# Side-chain replacements in a nanobody against a rhodanese-like domain protein

The surface covered by this nanobody combined a helical stretch rich in alanine and glutamate, the loop following it, and a neighbouring patch of nonpolar side chains. It belonged to a rhodanese-like domain protein from a mine drainage metagenome.

Target sequence: MTELQVPSIRAHELRNRVQRGERLALLDVRTPDEYEAIHAAGAILIPLDQFTSETVVNRLAAEGLSSTDQIYVLCHSGRRAMTACERVIHELPNVVHIQGGTLAWAQEGLPVVSGGEPNET

Starting nanobody: QVQLVESGGGLVQAGGSLRLSCAASGAEDIRLHMTWFRQAPGKEREFVAAVHDRNGSTTYLPSVKGRFTISRDNAKNTVYLQMSSLKPEDTAVYYCGGVELLGPFIFRRKRYWGQGTQVTVSS

Predicted complex (target, then binder):
Amino acid sequence: MTELQVPSIRAHELRNRVQRGERLALLDVRTPDEYEAIHAAGAILIPLDQFTSETVVNRLAAEGLSSTDQIYVLCHSGRRAMTACERVIHELPNVVHIQGGTLAWAQEGLPVVSGGEPNET
Amino acid sequence: QVQLVESGGGLVQAGGSLRLSCAASGAEDIRLHMTWFRQAPGKEREFVAAVHDRNGSTTYLPSVKGRFTISRDNAKNTVYLQMSSLKPEDTAVYYCGGVELLGPFIFRRKRYWGQGTQVTVSS
Repeated sequence: MTELQVPSIRAHELRNRVQRGERLALLDVRTPDEYEAIHAAGAILIPLDQFTSETVVNRLAAEGLSSTDQIYVLCHSGRRAMTACERVIHELPNVVHIQGGTLAWAQEGLPVVSGGEPNET
Repeated sequence: QVQLVESGGGLVQAGGSLRLSCAASGAEDIRLHMTWFRQAPGKEREFVAAVHDRNGSTTYLPSVKGRFTISRDNAKNTVYLQMSSLKPEDTAVYYCGGVELLGPFIFRRKRYWGQGTQVTVSS
């Protein structure tokens, strides 16, 4: 039986997909305090300790997204996001780890916001 | 401009049924992804059901799956929640939420909320 490996994507490739208008489900697994200080615009907070396939599916549906969309997961620099993806990959094989996390996202010039909501400061 | 108006709540005995409606007004030129949430006293608001705006697929909170059915009438821009086999733990204020996707980028969204409709299930 072949074990599934979590794919990774570099922030610059994700930027290219965003520029082409691709629909992205974006999950942030950091703490609420980290998220409120700064997060990728549109990222939905699901802290790592609450990150399960069930919570992912329900939260995406609540935000008007589908669990069949590509699901990108980020944290600060990548480690927590890989842990989250590994937890759910067998049930959600469409998860992708964002290499370098929120830091790399911001360095590529992708938009960031502050506050407790995905899109507005 | 955009307003979501819930209706259909009320008092019902355990085992009974109710049908909730959420009508969107001022949204004729926009595509809203509409969902149902609920909030019981002393609890956080929780997701109940959604119907995906593109492919019509449905997602349910596990505790209501098989008892609740969400449906959409695109001509009326209205979403319904048919609730059957109601239990006292379904007692809550039920809210309709709408999400407007503002272009091709997921992080450009606008969220709307209705005022809520009370559902009370007595044992």

All structures and binding effects described here were predicted by computation, not measured. Residues are numbered sequentially along each chain, without an antibody numbering scheme, and belong to the binder unless assigned to the target.

Initially, framework residues Phe37 and Phe47 rested on the target helix around Ala62, while Arg109 and Arg111 in CDR3, the third binding loop, formed salt bridges with target Glu63. Each mutant was compared with the reference, the best design up to that point.

## H52N+I106T+F107G+R108E

This mutant scored below the starting design. His52 had touched target Ser66, Ile106 target Leu24 and Leu65, and Phe107 target Val18, Ala41 and Pro111, while Arg108 was peripheral. No reliable pose emerged, possibly because CDR3 lost so much nonpolar surface.

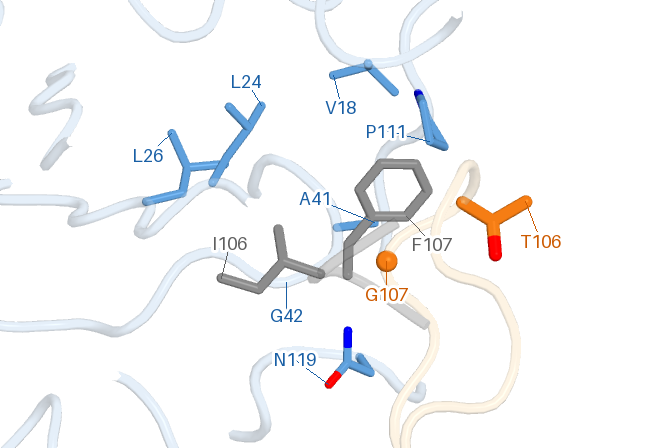
I106T and F107G overlaid on the reference pose near target Val18, Leu24 and Ala41, with old side chains gray, new ones orange and target residues blue. Dashes in these pictures mark polar contacts in a single prediction; the text goes by what most predictions agree on, which may be fewer bonds.

## T35I+I106K

Computed binding went down with T35I+I106K. Thr35 in CDR1 had only grazed the target helix, whereas Ile106 had lain against two target leucines. A charged lysine would plausibly suit those neighbours poorly, but the mutant could not be placed with confidence.

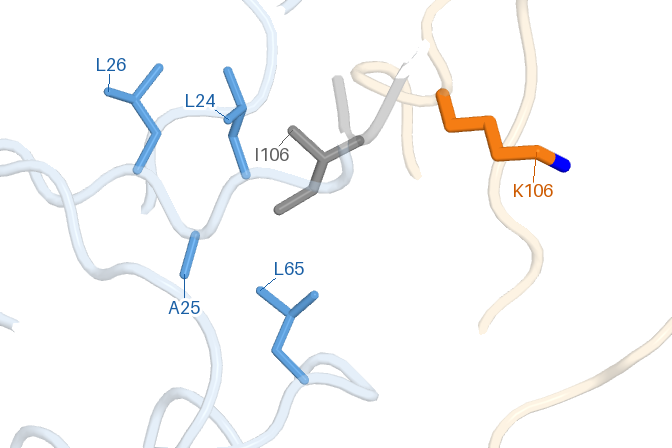
I106K overlaid on the reference pose beside target Leu24, Leu26 and Leu65.

## T59P+F105G+F107M+R109H

These replacements were predicted to be deleterious. They removed two aromatic rings from CDR3, the arginine linking it to target Gly42 and Glu63, and the threonine against target Ala61. The resulting pose was uncertain, and no single cause could be isolated.

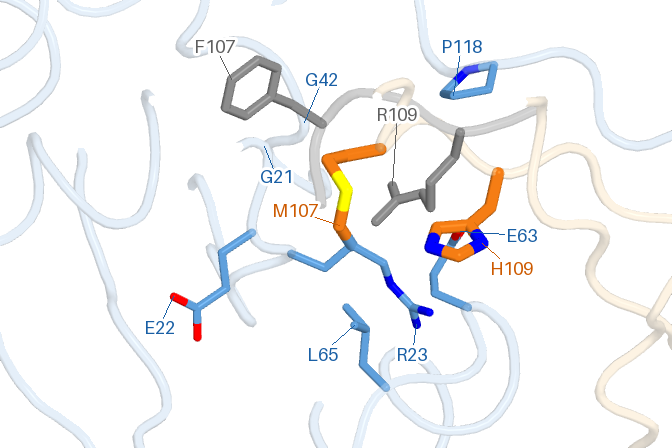
F107M and R109H with target Arg23, Gly42, Glu63 and Leu65.

## R54L+P104I+F107W+R111G

This combination scored below the reference. Replacing Arg54 removed a like charge near target Arg23, and Pro104 had made little contact. Arg111, however, had held target Glu63 and the Ala62 backbone. Its loss, or the bulkier tryptophan, may explain why no dependable pose was found.

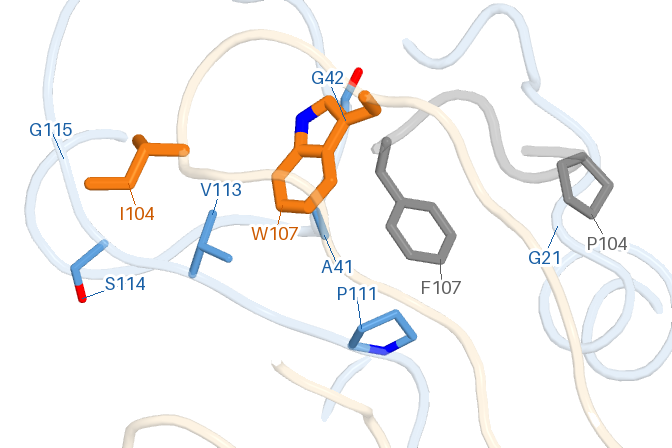
F107W and P104I with target Gly21, Ala41 and Pro111.

## T59L

On its own, T59L lowered computed binding. Thr59 in CDR2 had sat against target Ala61. The mutant's placement was unresolved, but the result suggested that a longer, wholly nonpolar side chain fitted less well beside this helix.

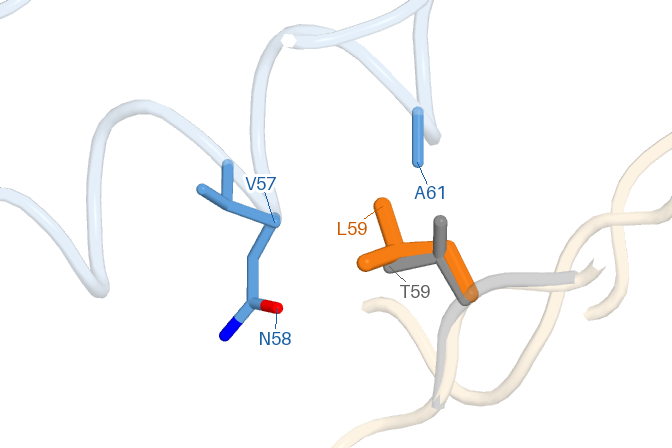
T59L overlaid on the reference pose near target Val57, Asn58 and Ala61.

## I106P

I106P was predicted to be beneficial, and this mutant became the reference. Where isoleucine had touched target Leu24 and Leu65, proline met target Ala41. Its neighbours took over, with Phe105 reaching target Leu24 and Leu101 target Leu65, although Phe37 and Ala50 lost their helix contacts. Proline restricts the backbone, so it may have helped by reshaping CDR3.

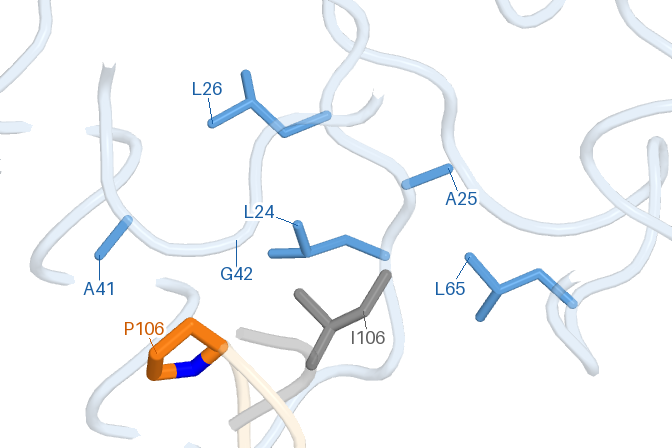
I106P with target Leu24, Ala41 and Leu65.

## F107Y+R109L

Computed binding went down sharply with F107Y+R109L. In the reference, Phe107 lay against target Arg23, and Arg109 engaged both the charge and the backbone of target Glu63. Leucine's side chain can do neither, which may have mattered in this background, though no trustworthy pose was available to show it.

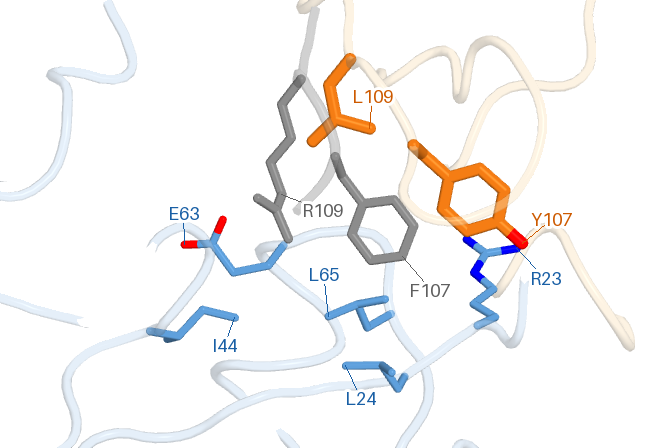
R109L and F107Y overlaid on the reference pose near target Arg23, Glu63 and Leu65.

## H33N+H52M

This pair scored far above the reference and was carried forward. His33 in CDR1 had hydrogen-bonded to the backbone of target Ala61, and Asn33 bonded to that of target Gly64 instead. In CDR2, His52 had touched only target Ser66, whereas Met52 lay along target Gly64, Leu65 and Ser66. Phe37 also regained target Ala62.

Glycine leaves a loop's backbone accessible, which probably suited a short amide and a flexible methionine. Neither replacement was tested alone.

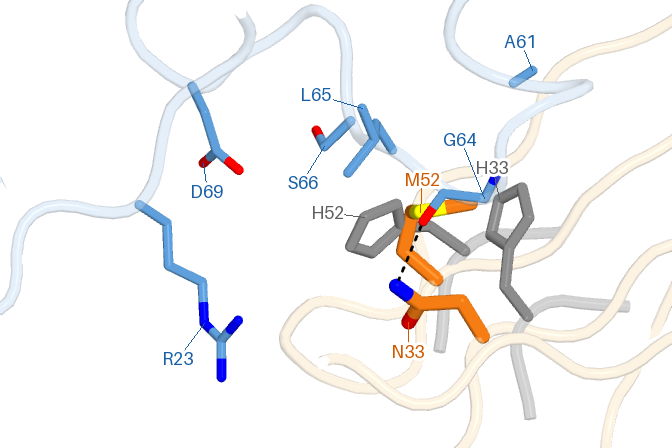
H52M and H33N with target Ala61, Gly64, Leu65 and Ser66.

## N33R+V99T+L101I+R109P

This set was predicted to be strongly deleterious. Asn33 and Val99 had both fitted against target Gly64, Arg109 had paired with target Glu63, and Leu101 had made only slight contact. A crowding arginine or a proline that distorted CDR3 could have been responsible, but the pose was too uncertain to tell.

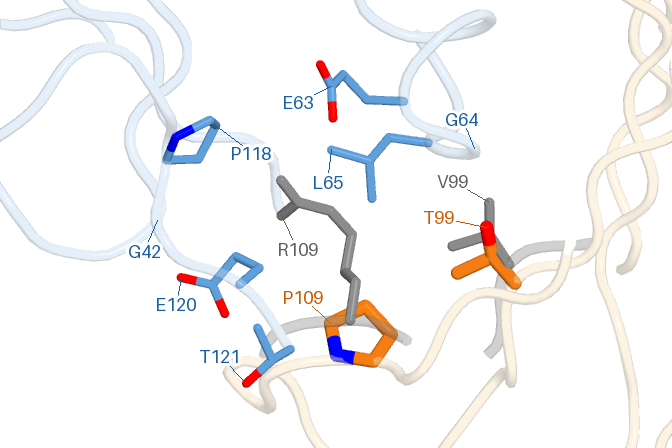
R109P and V99T overlaid on the reference pose near target Glu63, Gly64 and Leu65.

## S57T+L101I+F107Y+R109L

Computed binding went up, and all four replacements entered the reference. Thr57 remained marginal, while Ile101 settled against target Arg23 and Leu65. Leu109 kept contact with target Leu65 but gave up the salt bridge. Phe107 had covered target Val18, Leu24, Leu26 and Gly42. Tyr107 instead lay on target Arg23 and hydrogen-bonded to the target's Leu24 backbone and Asn119, while Phe105 took over the vacated patch.

F107Y+R109L had scored far lower in an earlier background, so its effect apparently depended on the surrounding sequence.

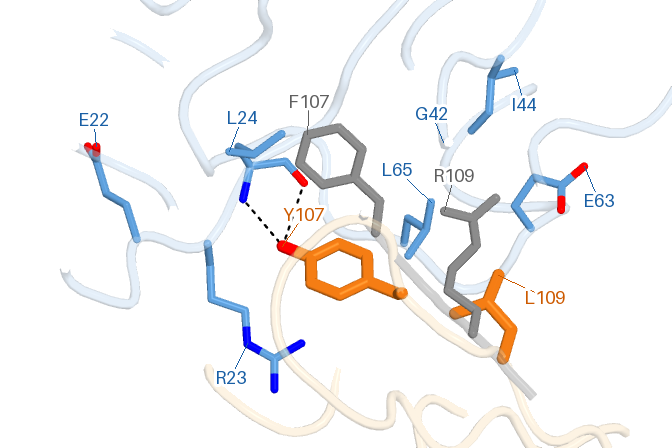
F107Y and R109L with target Arg23, Leu24, Glu63 and Leu65.

## F105Q

F105Q alone scored far below the reference. Phenylalanine had covered the target's nonpolar patch, whereas glutamine found no lasting contact and the binder adopted a different pose. This suggested that the ring acted as a hydrophobic anchor for which a polar amide could not substitute.

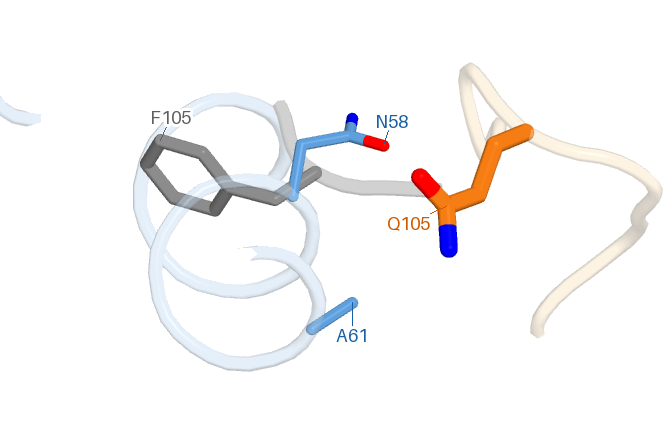
F105Q near target Asn58 and Ala61, with the reference binder overlaid on the new pose.

## R54Y+P106L

These two replacements sent computed binding steeply down. Tyr54 still touched target Arg23 but lacked the arginine's salt bridge to target Asp69. Leu106 met target Gly42 in place of Ala41 and Asn119, and Tyr107 lost its hydrogen bond to target Leu24. Either the missing charge pair or a shifted CDR3 could have been costly.

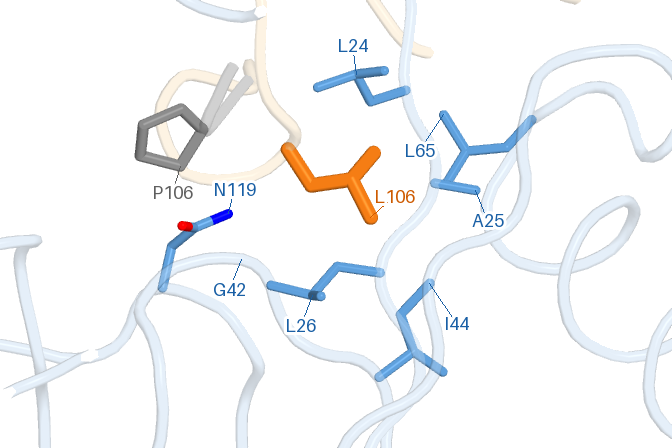
P106L with target Leu24, Gly42 and Asn119.

## V99S+I101H+F105L+P106N

The predicted effect of this set was severely deleterious. Three nonpolar CDR3 residues, which had contacted target Gly64, Leu65 and Ala41 among others, became polar, and position 105 lost its ring. Poorer hydrophobic packing was a likely cause, although no reliable complex was obtained.

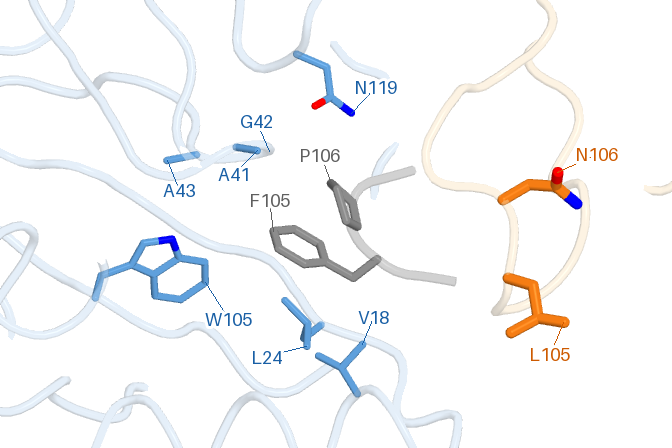
F105L and P106N overlaid on the reference pose near target Val18, Leu24 and Ala41.

## F105I+P106I

This mutant scored far below the reference. Ile105 retained only target Val18, while Ile106 left target Ala41 and Asn119 for Leu24, Ala25, Leu26 and Gly42. Ile101 also lost target Leu65. The patch was still covered by nonpolar groups, so shape appeared to matter as well as hydrophobicity.

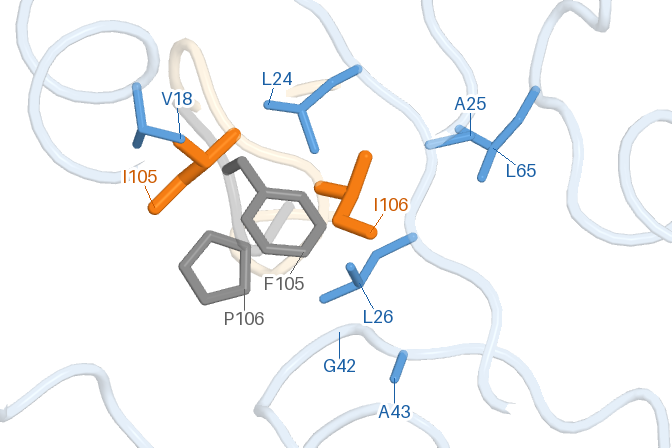
P106I and F105I with target Val18, Leu24, Leu26 and Gly42.

## N33H+M52N

Computed binding dropped greatly with N33H+M52N. Two residues that had fitted the target loop from Gly64 to Ser66 were replaced, one by the original histidine and the other by a shorter, polar side chain. No convincing pose remained, consistent with a need for close packing on that loop.

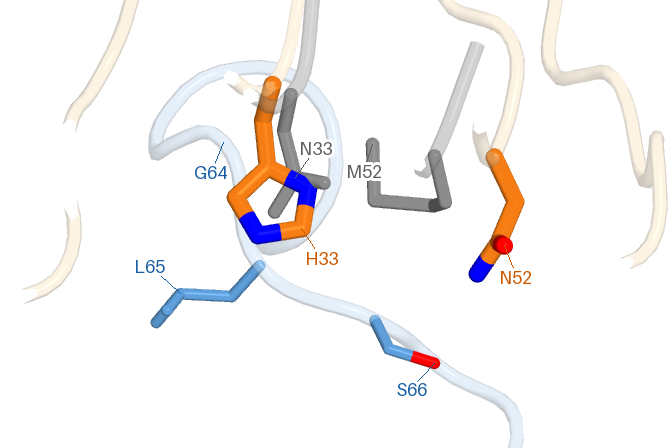
M52N and N33H overlaid on the reference pose beside target Gly64, Leu65 and Ser66.

## T35S+R54K+I101L+L109V

Together, these conservative replacements were predicted to be highly deleterious. Leu101 preserved the contacts with target Arg23 and Leu65, but Ser35, Lys54 and Val109 made no persistent ones. The salt bridge to target Asp69 disappeared, as did the hydrogen bond from Arg111 to the target Glu63 backbone. The shorter side chains may have lacked the necessary reach.

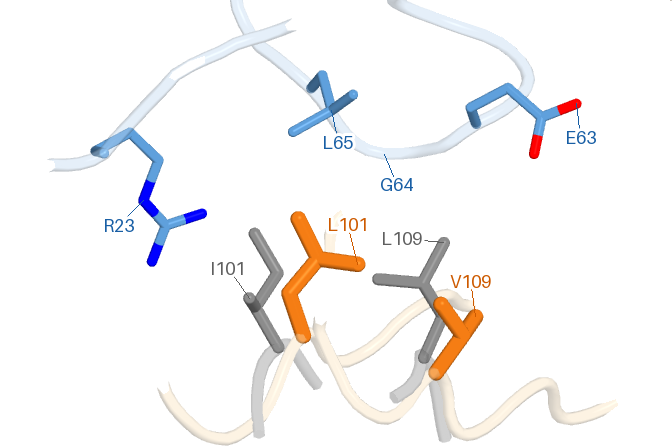
I101L and L109V with target Arg23, Glu63 and Leu65.

## N33H+N55S+T57Q+Y107I

This combination scored far below the reference. Asn33, Asn55 and Tyr107 had hydrogen-bonded to target Gly64, Thr68 and Leu24, respectively, while Thr57 had only brushed the target. Disturbing those bonds was a plausible cause, but the new contacts could not be established.

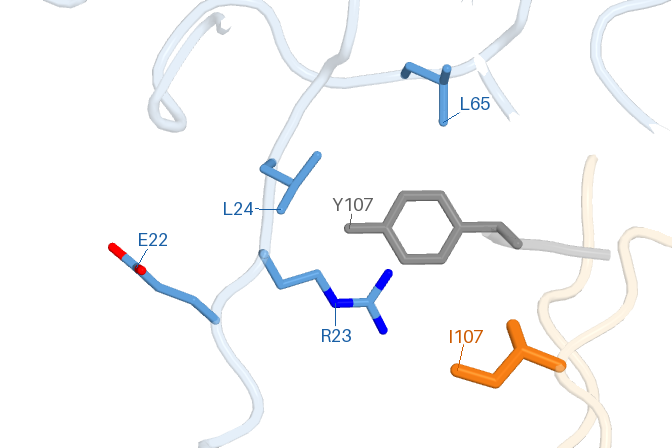
Y107I overlaid on the reference pose near target Glu22, Arg23 and Leu24.

## The resulting design and what the target favored

The best design carried H33N+H52M+S57T+L101I+I106P+F107Y+R109L. Its computed binding was far above that of the start, and its interface was predicted with confidence.

Final nanobody: QVQLVESGGGLVQAGGSLRLSCAASGAEDIRLNMTWFRQAPGKEREFVAAVMDRNGTTTYLPSVKGRFTISRDNAKNTVYLQMSSLKPEDTAVYYCGGVEILGPFPYRLKRYWGQGTQVTVSS

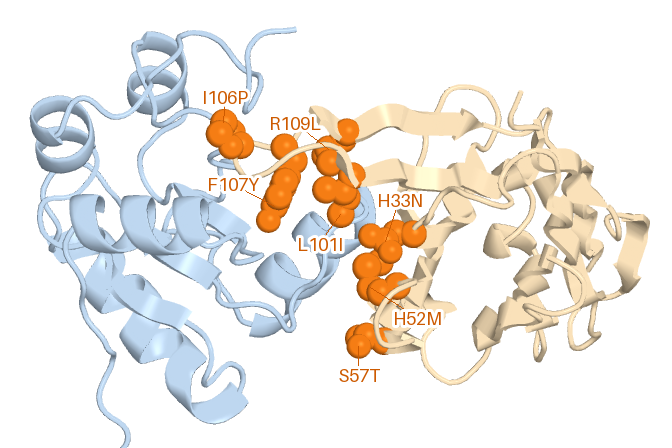
The whole final complex, with the target pale blue, the binder pale orange and side chains that differ from the start as orange spheres.

The predictions favored a phenylalanine at position 105 over target Val18, Leu24, Leu26 and Gly42, followed by a rigid Pro106 and a hydrogen-bonding Tyr107. On the target loop from Gly64 to Ser66, they favored the small amide of Asn33 together with flexible Met52, supported by nonpolar Val99, Ile101 and Leu109. Along the target helix, the best model kept aromatic Phe37 and Phe47 and compact Thr59. Arg54 and Arg111 supplied long, positive partners for target Asp69 and Glu63.

Single replacements argued against glutamine at 105 and leucine at 59. Combined replacements argued, less specifically, against removing Pro106, making the nonpolar CDR3 contacts polar, enlarging Asn33, or shortening the side chains at 52, 54 and 109. Tyr107 and Leu109 were favored only alongside other replacements, so the predictions supported keeping them with those partners.